Biochemist: What surface does this antibody Fv cover on its target, the dihydrolipoyllysine-residue acetyltransferase component of a Bacillota pyruvate dehydrogenase complex?

The target sequence: MPKHGLTMREGTVIKWLKKEGEEVKAGEEVVEIFTGKVNIMITAANEGILKKILVNEGCVAEVGTPIGIIEDIN

The starting antibody: VH: QVQLVQSGGEVKKPGASVKVSCKASGYTDTRDLISWVRQAPGQGLEWMGWILPLNGKTNYEQKFQGRVTMTTDTSTGTAYMELRSLTSDDTAVYYCARFKPVSRGKYSLNVMDVWGQGTTVTVSS VL: DIQLTQSPDSLAVSLGERATINCKSSQSLLFEETNDNLLAWYQQKPGQPPKLLIYWASTRASGVPDRFSGSGSGTDFTLTISSLQAEDVAVYYCQQLYSEPYTFGGGTKVDIK

Folding the sequences together gives this model.
Amino acid sequence: MPKHGLTMREGTVIKWLKKEGEEVKAGEEVVEIFTGKVNIMITAANEGILKKILVNEGCVAEVGTPIGIIEDIN
Amino acid sequence: QVQLVQSGGEVKKPGASVKVSCKASGYTDTRDLISWVRQAPGQGLEWMGWILPLNGKTNYEQKFQGRVTMTTDTSTGTAYMELRSLTSDDTAVYYCARFKPVSRGKYSLNVMDVWGQGTTVTVSS
Amino acid sequence: DIQLTQSPDSLAVSLGERATINCKSSQSLLFEETNDNLLAWYQQKPGQPPKLLIYWASTRASGVPDRFSGSGSGTDFTLTISSLQAEDVAVYYCQQLYSEPYTFGGGTKVDIK
Repeated sequence: MPKHGLTMREGTVIKWLKKEGEEVKAGEEVVEIFTGKVNIMITAANEGILKKILVNEGCVAEVGTPIGIIEDIN
Repeated sequence: QVQLVQSGGEVKKPGASVKVSCKASGYTDTRDLISWVRQAPGQGLEWMGWILPLNGKTNYEQKFQGRVTMTTDTSTGTAYMELRSLTSDDTAVYYCARFKPVSRGKYSLNVMDVWGQGTTVTVSS
Repeated sequence: DIQLTQSPDSLAVSLGERATINCKSSQSLLFEETNDNLLAWYQQKPGQPPKLLIYWASTRASGVPDRFSGSGSGTDFTLTISSLQAEDVAVYYCQQLYSEPYTFGGGTKVDIK
């Protein structure tokens, strides 16, 4: 099964809307980022399971940093 | 409903420091930024900076950088703003305000929707 | 830093008549991803903290009467009170939320004529 990393937009992870092990649908909101200007809601590209959270709430990451892993359902 | 209750007014001498508290009553969310704004007598509003209670990250307006420290105590729901090396130009009412995200699509704008009652700081010799 | 210039500084309007307050930004406040403007309006009555009226330049905050409306885009914005009431006597401020520092306009005092 392919896995996909969620990548950080510049800023702080302020809320994970899904827990590790939870199913997500394509286009479903997964994590909210504060960029210093606006908040951005990151959505899942594909249906899958949020396998791993790599950057926890309150942590800062630079653009391109993987912040989570979604495992595709087939 | 969230209310922000600030500490009482203070009279200070030049060179002193002041620490103003801002306690949320009711539900609070550490993911909501707390901003500080001041208003000198008869004048307009001046943004000072914000703190994110979730991780303590701050951003200060350049004018105050080096003189201001914003902190939070998330166990009590209280934010603090300390201003050092006071001069008479620092005489003002100091407000805390909660930023609340308001959505447009996948973006949200943080707006100051709840304000504290204000704390008057008077700096005189 | 983004400068906001409000006009007029003060305004006297008869009860029931329209009050118009302008706010001009030194640079565009347009957030191109949504075509929305990052501007808010506040009302401040004597001895009180500011109260949020409008955000996203034209969206009324919860509980704000219909007589308040915001308009404009880019650099030019307007707050309109369509039928002035006695309780609308206050100072009105615009605030840009486009970039830090989140500056305010100088304020417009609205009085009954």

Structural biologist: Its heavy chain (HC) covers a patch around Ile14, Phe34 and Gly58 and runs along the strand from Asn39 to Met41. Its light chain (LC) meets the loop from Gly36 to Val38. Residues without a chain label are the target's, and numbering is sequential along each chain, not by an antibody scheme. All structures and binding changes here are computed, not measured. Each round is compared with the reference, the best design so far.

Biochemist: What comes of HC Trp50 to Val, HC Leu54 to Trp, HC Pro101 to Thr and LC Tyr102 to Gln?

Structural biologist: Predicted binding is greatly reduced. In the reference, HC Trp50 rests on Phe34, HC Leu54 lies against Ile14, Glu57 and Gly58, and LC Tyr102 hydrogen-bonds to the Gly36 backbone. Lost aromatic surface or added bulk could hurt, but the variant has no reliable pose to inspect.

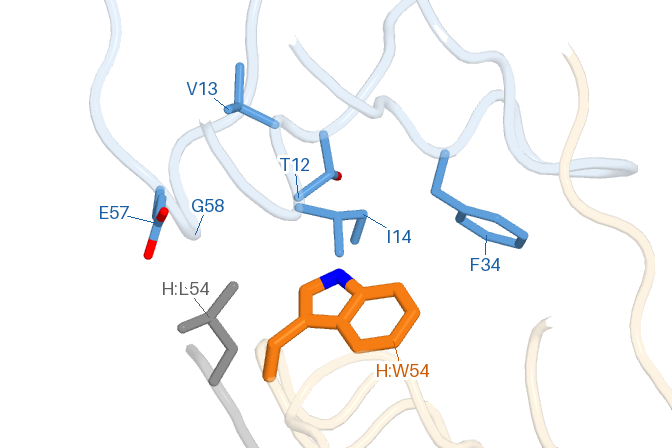
HC Leu54 to Trp near Ile14, Glu57 and Gly58, with the old side chain gray, the new one orange and target residues blue. These views use one predicted model apiece and draw its polar contacts as dashes; a bond that most other predictions lack is treated as absent in the text.

Biochemist: And HC Phe99 to Asp with LC Leu38 to Ala?

Structural biologist: The calculation strongly disfavors the pair and cannot place the antibody confidently. Alanine shortens a side chain that touched Lys37, while HC Phe99 had no stable target contact. Their effects can't be separated.

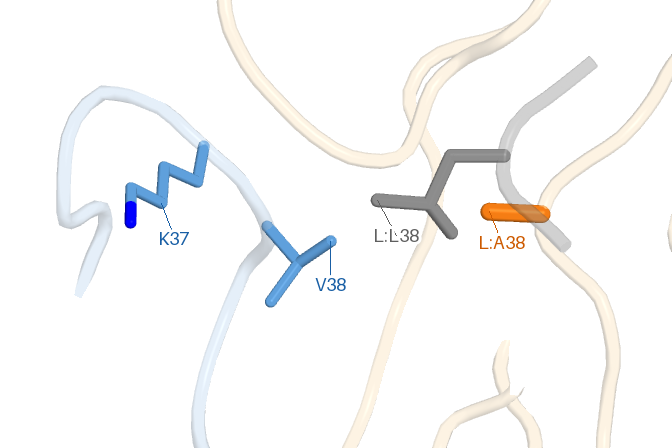
LC Leu38 to Ala, with Lys37 and Val38.

Biochemist: How about HC Leu52 to Asn and HC Ser108 to Val?

Structural biologist: This is predicted to bind far worse, again with an uncertain pose. Asparagine puts a polar amide where leucine met the hydrophobic Ile14. HC Ser108 bonds backbone to backbone with Asn39, which valine could also do in principle.

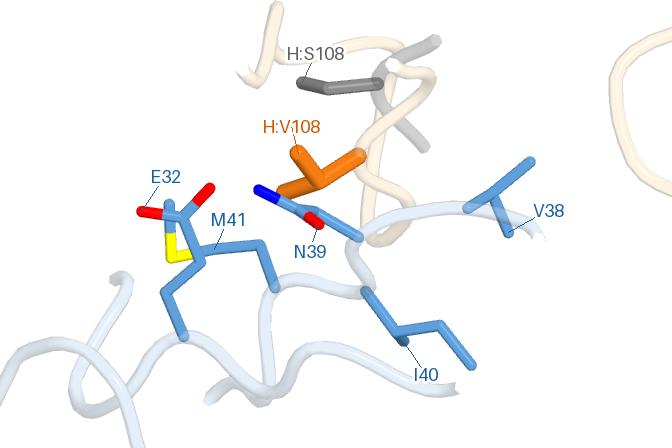
HC Ser108 to Val, laid onto the reference pose, near Glu32 and Asn39.

Biochemist: What about HC Ser108 to Phe, HC Asn110 to Arg, LC Leu97 to Ser and LC Tyr98 to Phe?

Structural biologist: The modelled interface deteriorates. HC Phe108 keeps the backbone bond and adds contact with Glu32, Asn39 and Met41, while HC Arg110 still bonds to Asn39 and reaches Phe34. HC Arg31 even gains a salt bridge to Glu32. But although LC Phe98 settles against Lys37, LC Leu38 leaves it and LC Tyr102 loses Gly36, which may offset those gains.

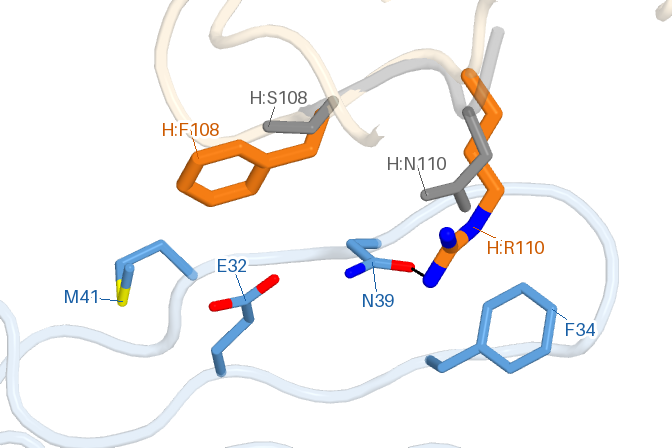
HC Ser108 to Phe and HC Asn110 to Arg, with Glu32, Phe34, Asn39 and Met41.

Biochemist: Next, HC Arg31 to Tyr and HC Tyr107 to Phe?

Structural biologist: Predicted binding is essentially unchanged, so the starting design remains the reference. HC Tyr31 keeps Ile14 and Lys15, adds Glu57 and removes a positive charge beside Lys15, but HC Leu54 slips off Ile14 and Gly58. HC Phe107 still covers Ile40, suggesting the hydroxyl is dispensable.

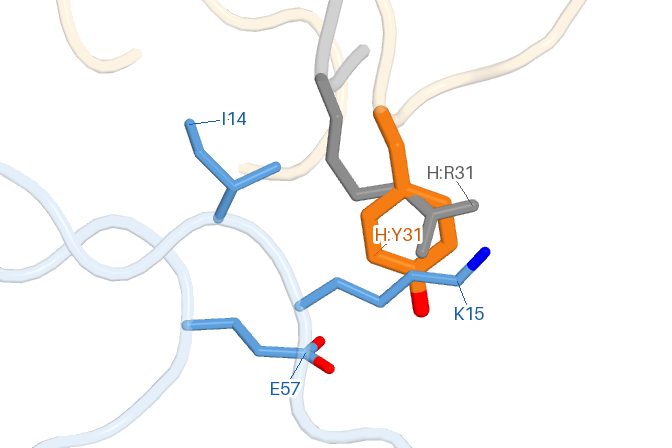
HC Arg31 to Tyr, with Ile14, Lys15 and Glu57.

Biochemist: And HC Leu33 to Trp with HC Tyr107 to Met?

Structural biologist: They are heavily disfavored, and no dependable pose emerges. Tryptophan may crowd Phe34 where leucine fitted, and flexible methionine may cover Ile40 less well than a ring.

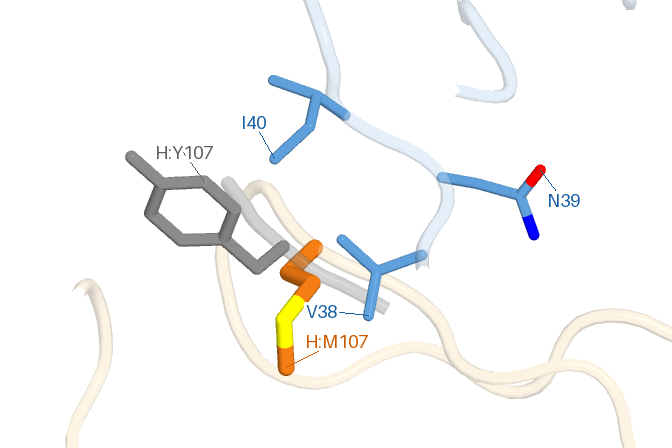
HC Tyr107 to Met, with Val38, Asn39 and Ile40.

Biochemist: What happens with HC Phe99 to Asp and HC Lys100 to Ala?

Structural biologist: Predicted binding is improved, and this becomes the reference. Neither position holds a steady target contact before or after, so the effect may come through loop shape or charge. HC Ser108 and HC Leu109 settle against Asn39 and Val38, respectively, while HC Asn110 and LC Tyr102 lose their hydrogen bonds and LC Leu38 loosens from Lys37. HC Asp99, disfavored with its earlier partner, is acceptable in this company.

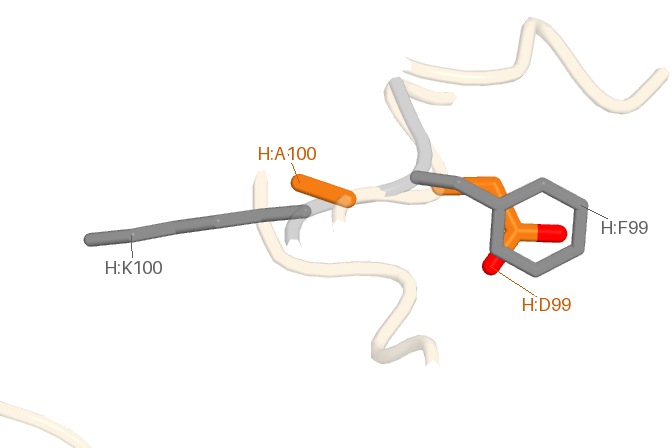
HC Phe99 to Asp and HC Lys100 to Ala, with no target residue close enough to draw.

Biochemist: Then HC Leu52 to Asn, HC Asn55 to Gln, HC Lys106 to Met and LC Tyr98 to Glu?

Structural biologist: Modelled binding falls sharply, leaving no trustworthy pose. In the reference, HC Asn55 bonds to the Gly58 backbone, and a longer amide might overshoot. HC Lys106 and LC Tyr98 use their backbones to bond to Met41 and Lys37, respectively. HC Asn52 recurs in a disfavored design, but again not alone.

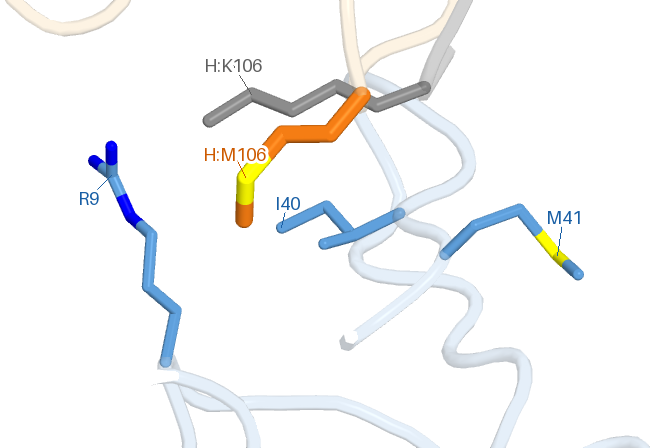
HC Lys106 to Met, with Arg9, Ile40 and Met41.

Biochemist: What do LC Thr34 to Val and LC Pro101 to Tyr do?

Structural biologist: The modelled interface improves, and both are carried forward. Neither site steadily touches the target in either form, so contacts offer no direct explanation. Elsewhere, HC Leu52 regains Ile14, HC Lys106 meets Ile40 and HC Asn110 bonds to Asn39 again, while the newly gained HC Ser108 and HC Leu109 contacts fade and LC Phe31 leaves Lys37.

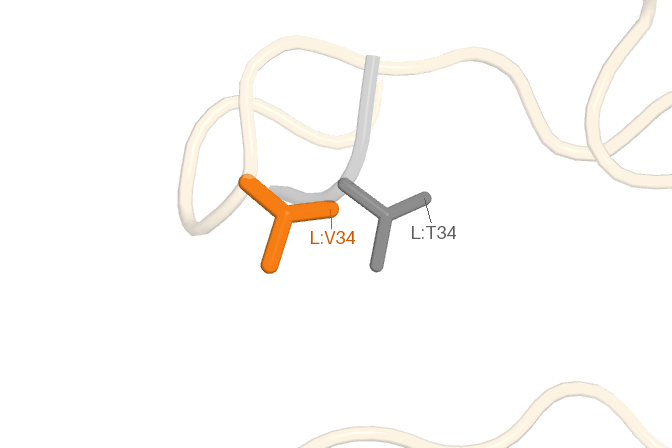
LC Thr34 to Val, with no target residue near enough to show.

Biochemist: And HC Lys106 to Leu, HC Asp113 to Ala, LC Leu38 to Ala and LC Tyr98 to Leu?

Structural biologist: The calculation favors this set, making it the new reference. HC Leu106 keeps the backbone bond to Met41 and trades contact with Ile40 for Met41 and Thr43, where a nonpolar side chain plausibly suits. HC Ala113 and LC Ala38 make no lasting target contact, and LC Leu98 only grazes Lys37, losing the backbone bond. Meanwhile HC Trp50 reaches Gly36 and LC Glu100 lies against Lys37. No single mutation can claim the gain.

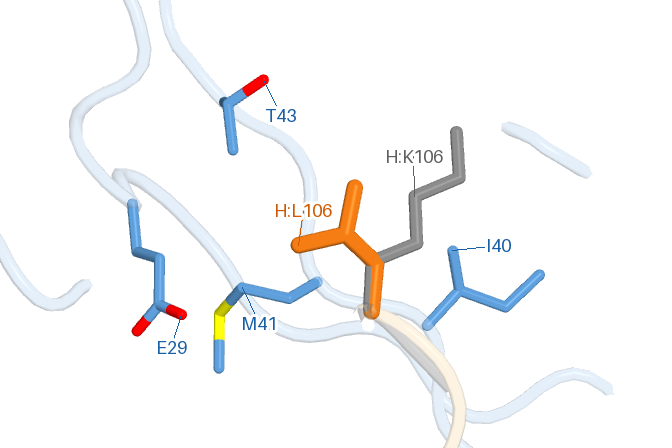
HC Lys106 to Leu, with Ile40, Met41 and Thr43.

Biochemist: How do HC Leu33 to Asp and HC Asn55 to Asp fare?

Structural biologist: The variant is predicted to bind much worse. HC Asp33 still touches Phe34, but a charge against that ring is probably costly. HC Asp55 lacks asparagine's hydrogen-bond donor and switches from the Gly58 backbone to Thr12. HC Leu52 also loses its contact with Thr12, and LC Glu100 leaves Lys37.

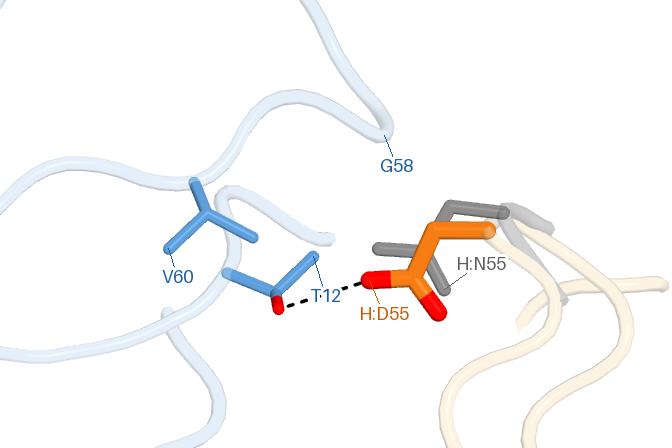
HC Asn55 to Asp, with Thr12, Gly58 and Val60.

Biochemist: What of HC Arg31 to Glu, HC Leu52 to Ala, HC Leu106 to Ile and LC Leu98 to Trp?

Structural biologist: Predicted binding drops steeply. HC Glu31 merely exchanges a like-charge neighbor, Lys15, for another, Glu57. HC Ala52 no longer reaches Thr12 or Ile14, and HC Ile106 keeps Met41 but trades Thr43 for Ile40. LC Trp98 restores the backbone bond to Lys37, apparently without making up the difference.

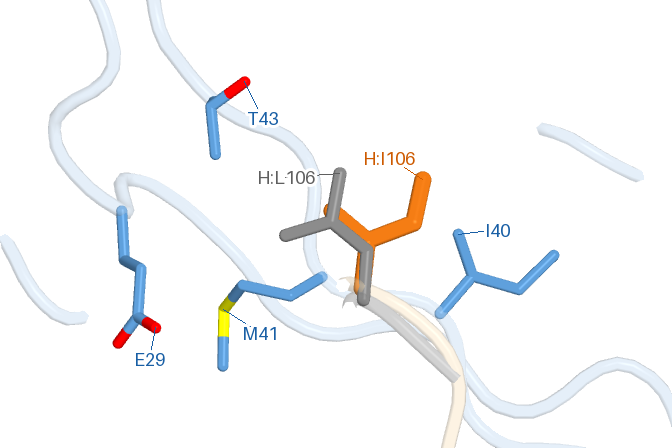
HC Leu106 to Ile, with Ile40, Met41 and Thr43.

Biochemist: And HC Leu33 to Phe, HC Leu52 to Val, HC Leu54 to Ile and HC Ser108 to Glu?

Structural biologist: The modelled interface deteriorates badly. HC Phe33 stays on Phe34, but HC Val52 shifts to that ring too, and HC Ile54 lies against Glu57 and Gly58. Both let go of Ile14, suggesting that shape matters as well as hydrophobicity. HC Glu108 adds a hydrogen bond to Asn39 but brings negative charge near Glu32.

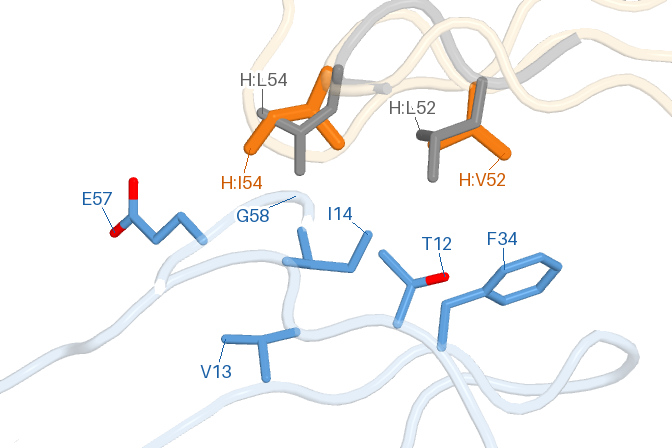
HC Leu54 to Ile and HC Leu52 to Val, with Ile14, Phe34, Glu57 and Gly58.

Biochemist: What follows from HC Leu109 to Arg and LC Glu100 to Asn?

Structural biologist: Predicted binding is reduced. HC Arg109 presses on Val38, which leucine only brushed, bringing charge to a nonpolar side chain. LC Asn100 still touches Lys37 but no longer complements its charge, and HC Leu52 loses Thr12. Any of these might contribute.

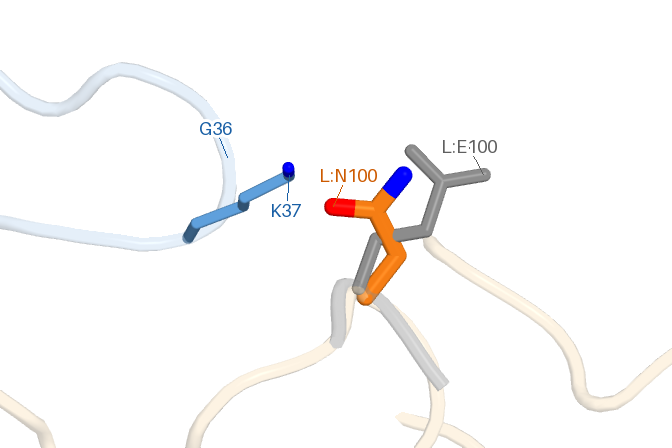
LC Glu100 to Asn, with Gly36 and Lys37.

Biochemist: How about HC Asn55 to Arg with HC Leu106 to Ser?

Structural biologist: The calculation strongly disfavors them. HC Arg55 abandons Gly58 for a bond to Thr12 and contact with Val60. HC Ser106 retains the backbone bond but loses the packing against Met41 and Thr43, probably because it is too small. LC Glu100 also leaves Lys37.

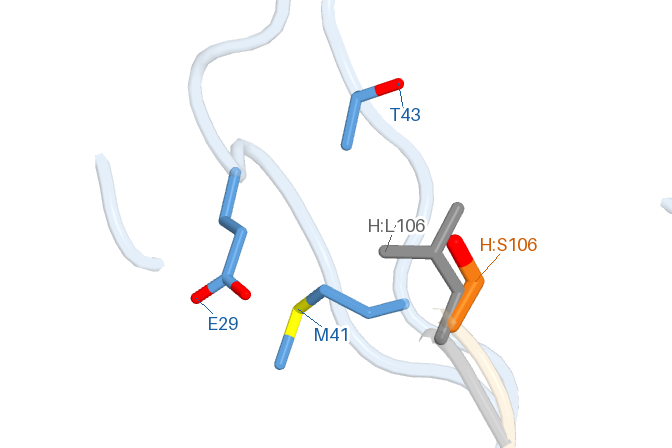
HC Leu106 to Ser, with Glu29, Met41 and Thr43.

Biochemist: And HC Trp50 to Tyr with LC Phe31 to Leu?

Structural biologist: Predicted binding stays about level, so the reference stands. HC Tyr50 keeps a ring on Phe34 and hydrogen-bonds to the Gly36 backbone. LC Leu31 loses Val38, but HC Tyr107 picks it up and LC Tyr102 bonds to the Lys37 backbone, perhaps compensating.

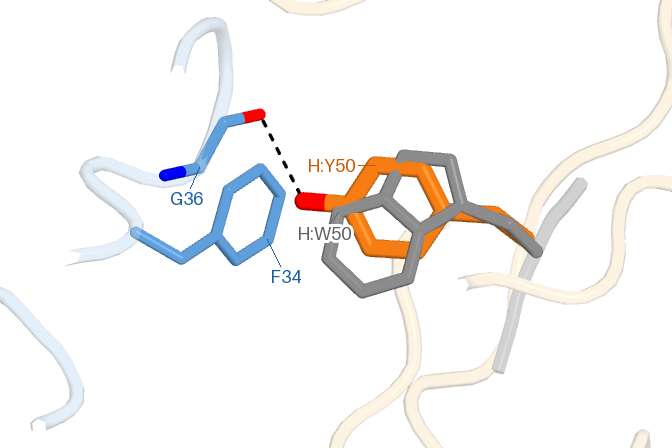
HC Trp50 to Tyr, with Phe34 and Gly36.

Biochemist: What about HC Tyr107 to Lys and LC Leu98 to Ala?

Structural biologist: The pair is predicted to bind worse. HC Lys107 only skims Asn39 and Ile40, whereas tyrosine sat firmly on Ile40, a likely cause. LC Ala98 grazes Lys37 much as leucine did, though LC Glu100 loses its contact there.

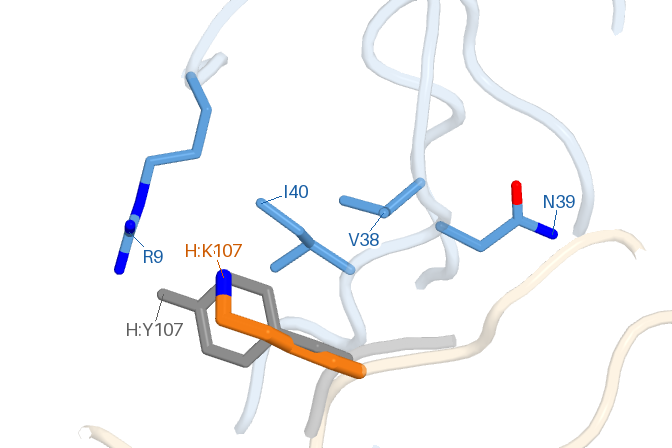
HC Tyr107 to Lys, with Val38, Asn39 and Ile40.

Biochemist: Which design comes out best overall?

Structural biologist: The current reference, which has a confidently modelled interface and is predicted to bind far better than the start. It carries HC Asp99, HC Ala100, HC Leu106, HC Ala113, LC Val34, LC Ala38, LC Leu98 and LC Tyr101.

Its sequence: VH: QVQLVQSGGEVKKPGASVKVSCKASGYTDTRDLISWVRQAPGQGLEWMGWILPLNGKTNYEQKFQGRVTMTTDTSTGTAYMELRSLTSDDTAVYYCARDAPVSRGLYSLNVMAVWGQGTTVTVSS VL: DIQLTQSPDSLAVSLGERATINCKSSQSLLFEEVNDNALAWYQQKPGQPPKLLIYWASTRASGVPDRFSGSGSGTDFTLTISSLQAEDVAVYYCQQLLSEYYTFGGGTKVDIK

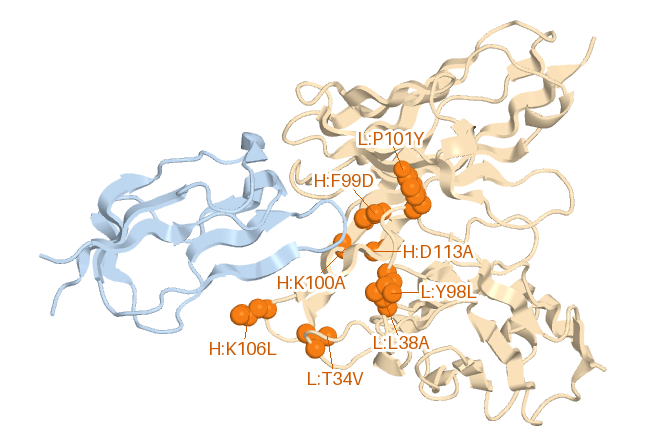
The final complex, with the target pale blue, the antibody pale orange and side chains that differ from the start as orange spheres.

Biochemist: So what does this target want from a binder?

Structural biologist: The predictions favor well-fitted nonpolar side chains around a framework of hydrogen bonds, though mutations came in groups, so each preference is an inference. HC Leu33 and an aromatic ring at HC position 50 cover Phe34. HC Leu52 and HC Leu54 cover Ile14, and the short amide of HC Asn55 bonds to Gly58.

Along the strand, HC Leu106 and HC Ser108 pair their backbones with Met41 and Asn39, supported by HC Asn110. Leucine suits the Met41 and Thr43 surface, and an aromatic ring at HC position 107 suits Ile40. At the loop, LC Phe31 meets Val38 and the acidic LC Glu100 meets Lys37.

The calculation disfavors designs that put charge against Phe34 or Ile40, place acids near Glu32 or Glu57, or replace HC Asn55 or the leucines at HC positions 33, 52 and 54. Extra contacts alone don't ensure better predicted binding, and loop residues that make no steady contact can still improve it.